# A nanobody against electron transfer flavoprotein regulatory factor 1

The target is electron transfer flavoprotein regulatory factor 1 from Stramenopiles, possibly a single domain of it. The site is mostly helical, with an adjoining loop, and mixes aromatic and aliphatic side chains with charged ones.

Target sequence: MHPLVRDLYKRLLTVGKEYPQGLDWVKSKAKPWIMQNAALTDEVDIKKKVAEGRFWVREMQSVIKLKKYRTLKKRYY

The binder is a 121-residue nanobody, starting from: QVQLVESGGGLVQAGGSLRLSCAASGFTISSGSTYWYRQAPGKEREWVAAILRFGGDPRYADSVKGRFTISRDNAKNTVYLQMNSLKPEDTAVYYCNVRRVGSSGLEVSYWGQGTQVTVSA

Predicted complex (target, then binder):
Amino acid sequence: MHPLVRDLYKRLLTVGKEYPQGLDWVKSKAKPWIMQNAALTDEVDIKKKVAEGRFWVREMQSVIKLKKYRTLKKRYY
Amino acid sequence: QVQLVESGGGLVQAGGSLRLSCAASGFTISSGSTYWYRQAPGKEREWVAAILRFGGDPRYADSVKGRFTISRDNAKNTVYLQMNSLKPEDTAVYYCNVRRVGSSGLEVSYWGQGTQVTVSA
Repeated sequence: MHPLVRDLYKRLLTVGKEYPQGLDWVKSKAKPWIMQNAALTDEVDIKKKVAEGRFWVREMQSVIKLKKYRTLKKRYY
Repeated sequence: QVQLVESGGGLVQAGGSLRLSCAASGFTISSGSTYWYRQAPGKEREWVAAILRFGGDPRYADSVKGRFTISRDNAKNTVYLQMNSLKPEDTAVYYCNVRRVGSSGLEVSYWGQGTQVTVSA
């Protein structure tokens, strides 16, 4: 497995632990995508797929941040 | 040619409803994540709602949660924002923004020209 793909999968799992839909949901969406990357051999194609995956990680992180903000807001009411 | 066109804005009384459309041409709207933003005069643009390509539940700003619903119709290549129980504070120009990773592997961001929503007291 390409080092960048391994790093991305670790990030997806880390984000998935805090994601509102839960880790199992995140795994179900990520596994087919990661398996596509694992089959790729062309370095440019791998980097393009990793860039797409990193974009999705950033979007998932923003969902988690919004959830944490709303939790803090409720405590202050 | 890539284009996003918002429509469905207008003047409505408080408590009323509007449905905004963000129609895409030149790319498949489901290939990216769609965000709605709004900007009132003299204020910074603020995020309103999102429907993400990766999936999951749609997301909303606290100020609109429970009143606004974002949805996507892939057959029409269009994202909608249903706005119910409108308040004068919702008055703004509404923009759709689509973010995706293009075939080059680079992130691209598309914006529409905006549609005016005016909510009278």

All structures and binding effects here are computed, not measured. Numbering runs sequentially along each chain rather than by an antibody scheme. Substitutions are always in the binder, and each mutant is built on and compared with the current lead. That is initially the starting design, which has no reliable pose on the target.

## The three CDRs

In simulations of the complex, S33Y+V101Y is predicted to bind less favorably than the starting design. Adding tyrosines to CDR1 and CDR3 leaves the binder without a settled pose, so there are no contacts to explain the drop.

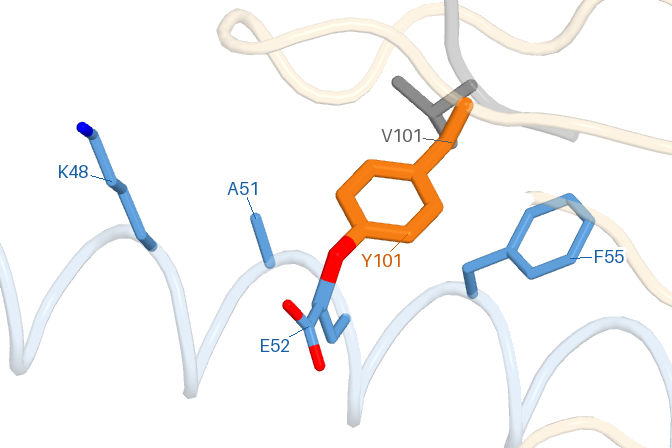
V101Y near target K48, A51, E52 and F55, with the old binder overlaid on the new pose; in close-ups the old side chain is gray, the new one orange and the target blue. Throughout, dashed lines are the polar contacts of just the one model drawn; a bond that most other predictions lack is treated as absent in the text.

Predicted binding with D57Y+P58T improves greatly, and this becomes the current lead. A defined pose appears, with Y57 in CDR2 lying against target Y19, P20, Q21 and V63. T58 makes no lasting contact, though replacing proline may free the backbone. Either substitution could be responsible.

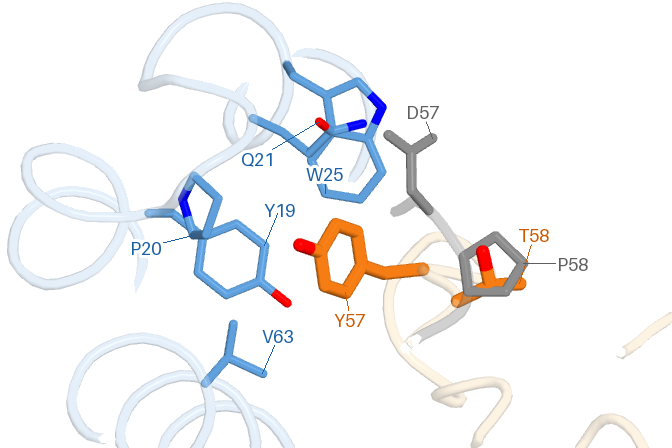
D57Y+P58T near target Y19, P20, Q21, W25 and V63, with the old binder overlaid on the new pose.

L52K+E107Q seems to diminish predicted affinity sharply, and the pose becomes uncertain. In the lead, L52 of CDR2 rests against target E59, while E107 of CDR3 lies on target F55 and forms a salt bridge with target R58. Glutamine cannot keep that charge pair, and any attraction between the new lysine and E59 evidently fails to compensate.

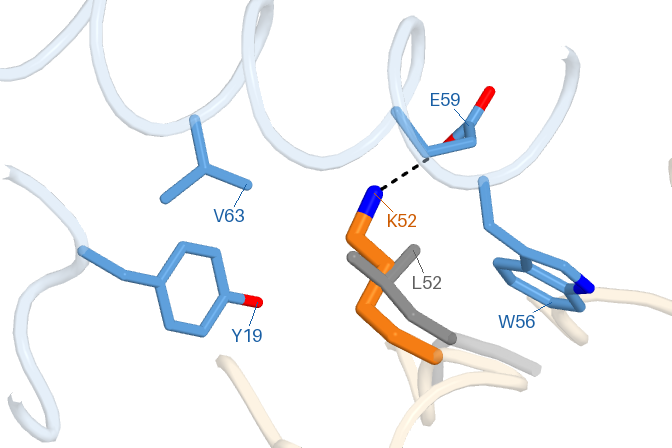
L52K with target Y19, W56, E59 and V63.

## CDR2 and its neighbors along the helices

The modelled R53K+G55L mutant binds far less favorably than the current lead and has no dependable pose. In CDR2, R53 pairs with target E52 and leans on target W56, while G55 only grazes target W25 and K29. Lysine keeps the charge but lacks arginine's flat guanidinium, and leucine may crowd the loop.

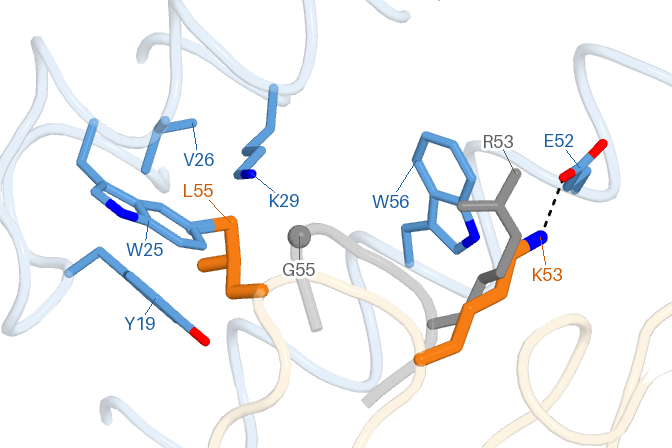
R53K+G55L with target Y19, W25, V26, K29, E52 and W56.

Computed binding with G55K+R100F worsens greatly, again without a clear pose. R100 in CDR3 only brushes target F55, so it has little direct contact to lose. Both replacements of G55 accompany a lost pose, suggesting a need for glycine's small size or flexibility, though neither is tested alone.

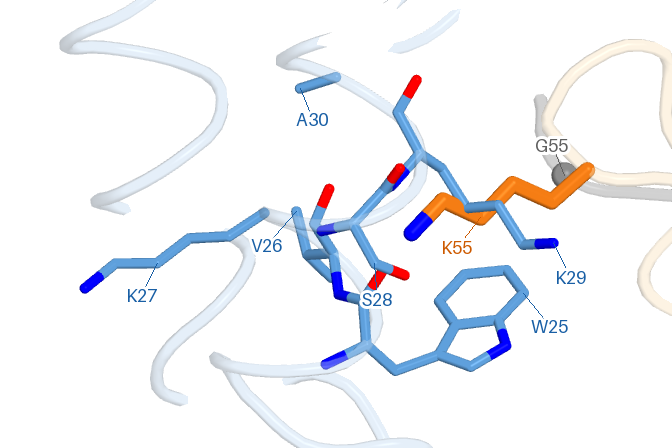
G55K overlaid on the lead's pose, beside target W25 through A30.

R53A+R99D appears to reduce affinity in the models. A53 gives up the salt bridge to target E52 and only skims target F55, W56 and E59. In CDR3, D99 still meets F55 as arginine did, but the backbone hydrogen bond from binder S103 to target K48 disappears. Swapping positive charge for negative near the target's glutamates may contribute.

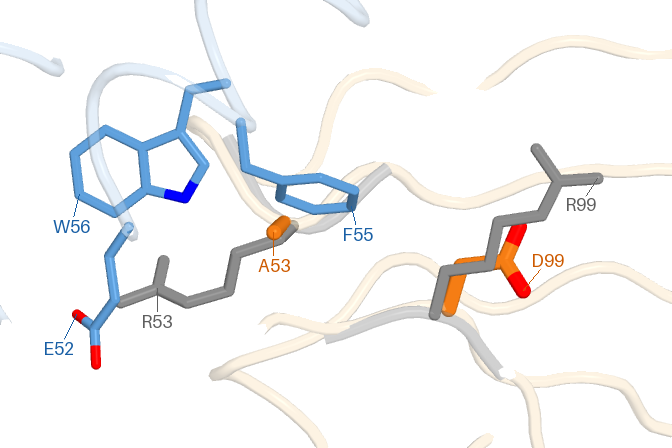
R53A+R99D with target E52, F55 and W56.

S33R+R59Y is expected from simulations to bind much less favorably than the current lead, and its placement is unresolved. Binder S33 normally hydrogen-bonds to target E59, and binder R59 in CDR2 lies against target V63. Arginine at 33 offers a complementary charge but is probably too long for a spot that serine already reaches.

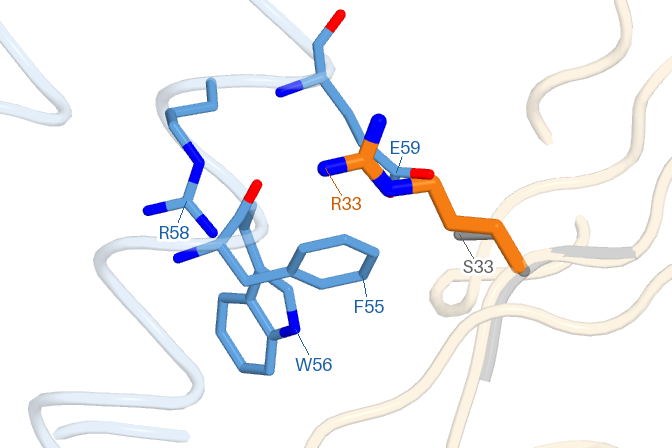
S33R overlaid on the lead's pose, with target F55, W56, R58 and E59.

## The target loop and the central helix face

Predicted binding with Y57D+S103H improves, and both substitutions are carried forward. The restored D57 trades tyrosine's contacts with target P20 and V63 for hydrogen bonds to target Y19 and Q21, and sits against Y19 and W25. Binder R59 now reaches P20 and hydrogen-bonds to Q21. H103 in CDR3 keeps serine's backbone bond to target K48. The new polar network is a plausible source of the gain, and tyrosine at 57 is evidently not needed to hold the pose.

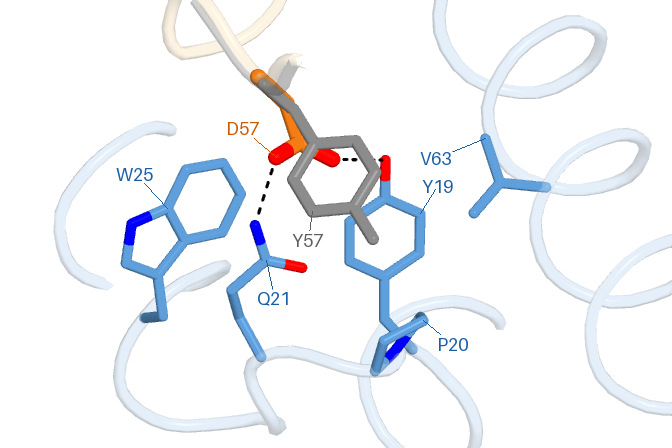
Y57D with target Y19, P20, Q21, W25 and V63.

L52Y+H103S seems to leave predicted affinity about intact, and the lead is unchanged. Leucine only grazes target Y19, E59 and V63, whereas tyrosine settles against E59 and V63. The bond from position 103 to target K48 persists, as it can with different side chains because it uses the backbone. Both substitutions may be neutral, or they may cancel.

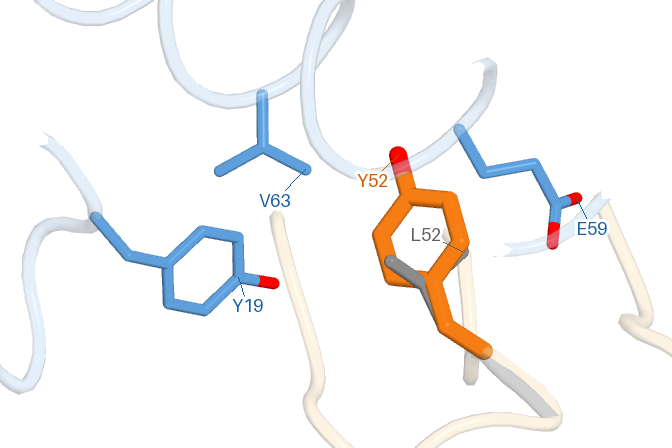
L52Y with target Y19, E59 and V63.

The simulated S33F+L52I complex is far less favorable than the current lead's, with no reliable pose. Phenylalanine cannot make serine's hydrogen bond to target E59 and adds considerable bulk. Isoleucine alters a position where leucine makes only light contact, so I suspect position 33, without being able to separate them.

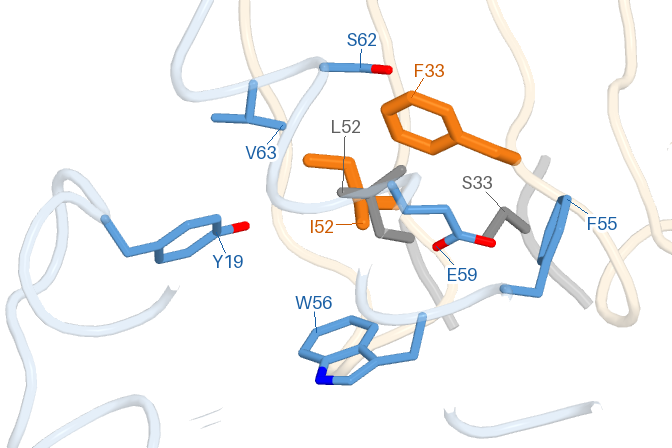
S33F+L52I with target Y19, F55, W56, E59, S62 and V63.

Modelled binding with R99M+V101I worsens markedly. M99 still touches target F55, and I101 keeps target A51 and F55 but loses valine's contact with E52. Farther away, binder F54 leaves target L12 and binder D62 leaves target R70. These modest CDR3 changes may shift how the whole nanobody sits.

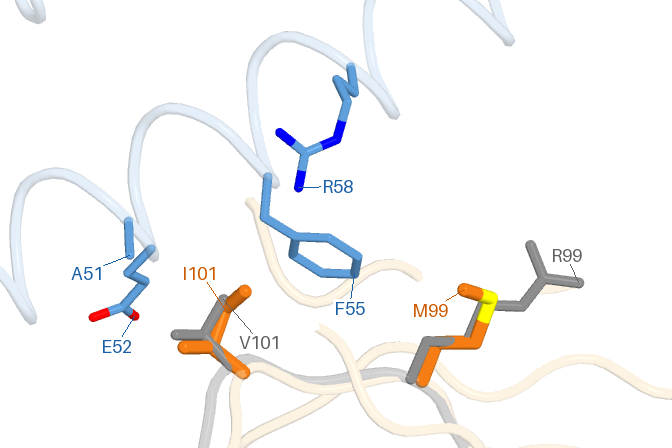
R99M+V101I with target A51, E52, F55 and R58.

D57E+R100K is predicted to diminish affinity greatly, although both charges are conserved. E57 keeps aspartate's hydrogen bonds to target Y19 and Q21, and K100 brushes target F55 as arginine did. The losses lie elsewhere: binder R53 parts from target W56, and binder F54 from target L12 and W25. Glutamate's extra methylene may push CDR2 out of place.

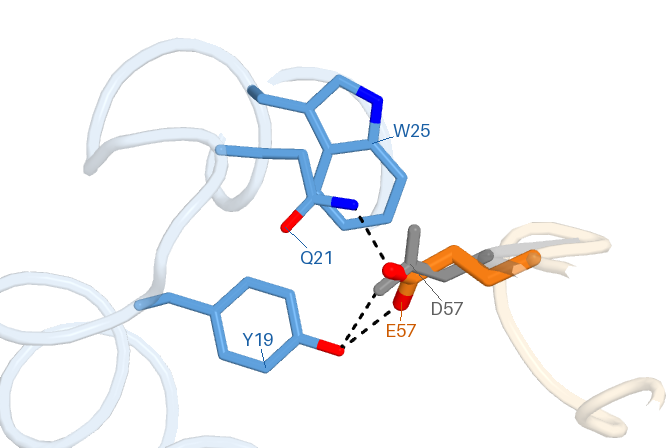
D57E with target Y19, Q21 and W25.

L52Y+R53A is predicted to bind more favorably than the current lead and replaces it. Y52 again turns leucine's glancing contacts into firmer ones with target E59 and V63. A53 only skims target W56 and E59, where arginine leaned on W56. Binder D57 draws against target Q21 as binder R59 loses its hydrogen bond there. Neither substitution helped with its earlier partner, so perhaps the smaller residue at 53 lets the tyrosine settle.

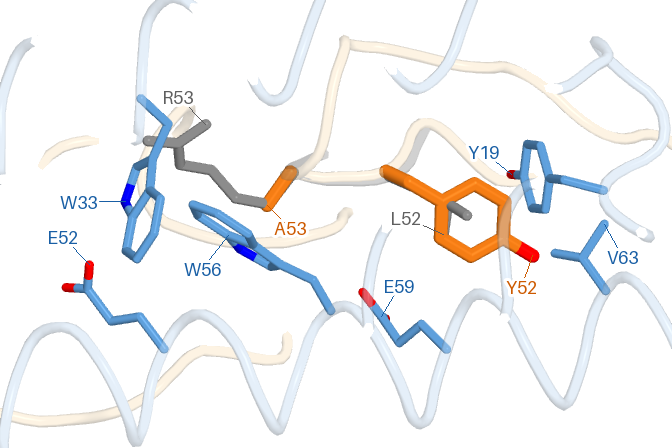
L52Y+R53A with target Y19, W33, E52, W56, E59 and V63.

## The aromatic patch and its polar surroundings

Computed binding with S31G+D57V worsens severely. Position 31 in CDR1 has no persistent target contact before or after. V57 still lies against target Q21 and W25, but loses Y19 and the hydrogen bonds to Y19 and Q21. Those lost bonds are the likelier cause, though glycine could also loosen CDR1.

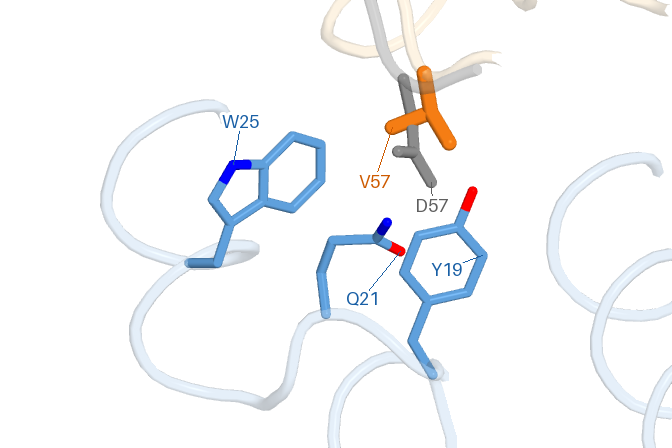
D57V with target Y19, Q21 and W25.

F54L+D57F seems to cut predicted affinity steeply, leaving no trustworthy pose. In the lead, F54 of CDR2 nestles among target L12, W25, V26, K29, A30, W56 and M60. Leucine probably fills this largely hydrophobic pocket less well, while phenylalanine at 57 cannot make aspartate's hydrogen bonds.

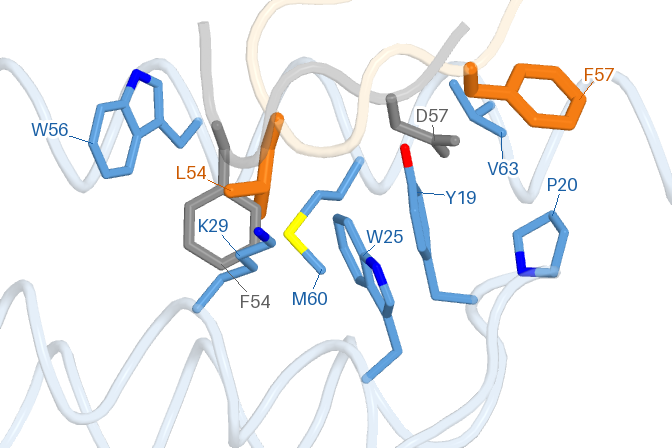
F54L+D57F with target Y19, P20, W25, K29, W56, M60 and V63.

In the modelled complex, Y35G+V101H is predicted to bind less favorably than the current lead. Glycine removes a CDR1 hydrogen bond to target E59, and H101, like isoleucine earlier, keeps target A51 and F55 but loses E52. Binder Y52 also leaves E59. In the framework, W47 loses target L66 and Y60 loses its backbone bond to target R70, suggesting a broader shift.

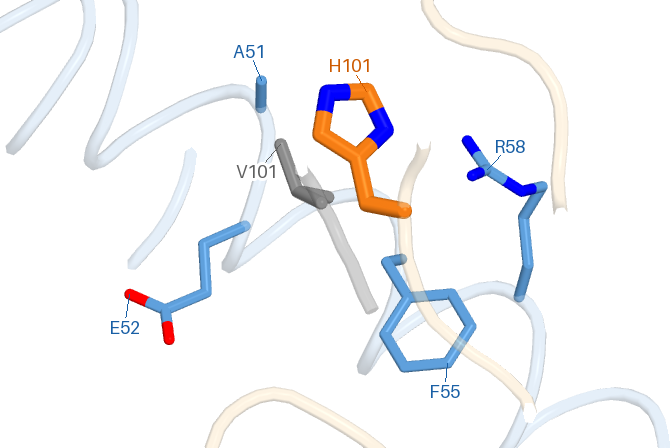
V101H with target A51, E52, F55 and R58.

Predicted binding with D57Y+R59F worsens drastically, and the pose is lost. The mutant gives up aspartate's bonds to target Y19 and Q21, along with the arginine that spans target P20 and V63. Tyrosine at 57 supported a pose earlier, whereas both aromatic replacements of binder R59 accompany its loss, so that position may need a flexible or charged side chain.

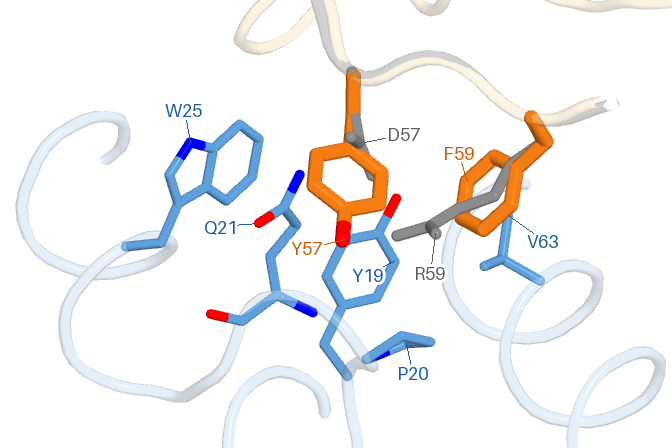
D57Y+R59F overlaid on the lead's pose, with target Y19, P20, Q21, W25 and V63.

Y52E+E107Q appears to diminish affinity greatly in the models, with no convincing pose. Glutamate replaces the ring lying against target E59 and V63, and probably repels E59. Glutamine at 107 again forfeits the salt bridge to target R58.

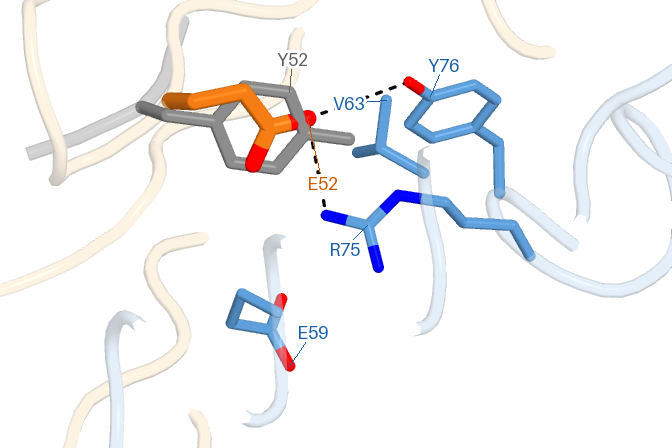
Y52E with target E59, V63, R75 and Y76.

## The whole interface

The best design carries L52Y+R53A+P58T+S103H, with position 57 back at its original aspartate. It is predicted to bind far better than the start, with a confidently modelled interface.

Final sequence: QVQLVESGGGLVQAGGSLRLSCAASGFTISSGSTYWYRQAPGKEREWVAAIYAFGGDTRYADSVKGRFTISRDNAKNTVYLQMNSLKPEDTAVYYCNVRRVGHSGLEVSYWGQGTQVTVSA

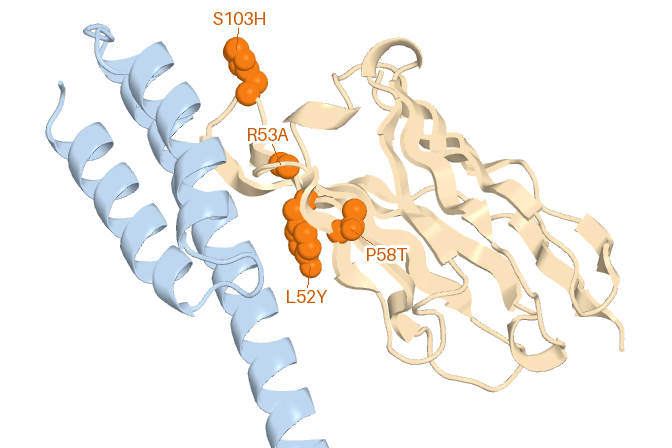
The final complex, with the target pale blue, the binder pale orange and side chains that differ from the start as orange spheres.

Because substitutions come in pairs, preferences at single positions remain inferences. In CDR2, the predictions favor phenylalanine at 54 in the pocket around target W25, W56 and M60, and a short hydrogen-bond acceptor, aspartate, at 57 facing target Y19 and Q21. They favor tyrosine at 52 paired with alanine at 53, glycine at 55, and arginine at 59 across target P20 and V63. T58 accompanies every defined pose and may help indirectly.

Target E59 is best served in these models by neutral hydroxyls from binder S33 and Y35. Around target F55, the predictions favor binder R99, a compact V101, and an acidic E107 that pairs with target R58. The framework completes the interface, with W47 against target L66, and the Y60 backbone and D62 carboxylate engaging target R70, although binder K65 puts a like charge nearby.

The predictions argue against bulk at binder positions 33, 55 and 101, either charge at 52, aromatics at 59, and neutralizing 107. They also caution against assuming that conservative swaps, such as glutamate for D57, are harmless.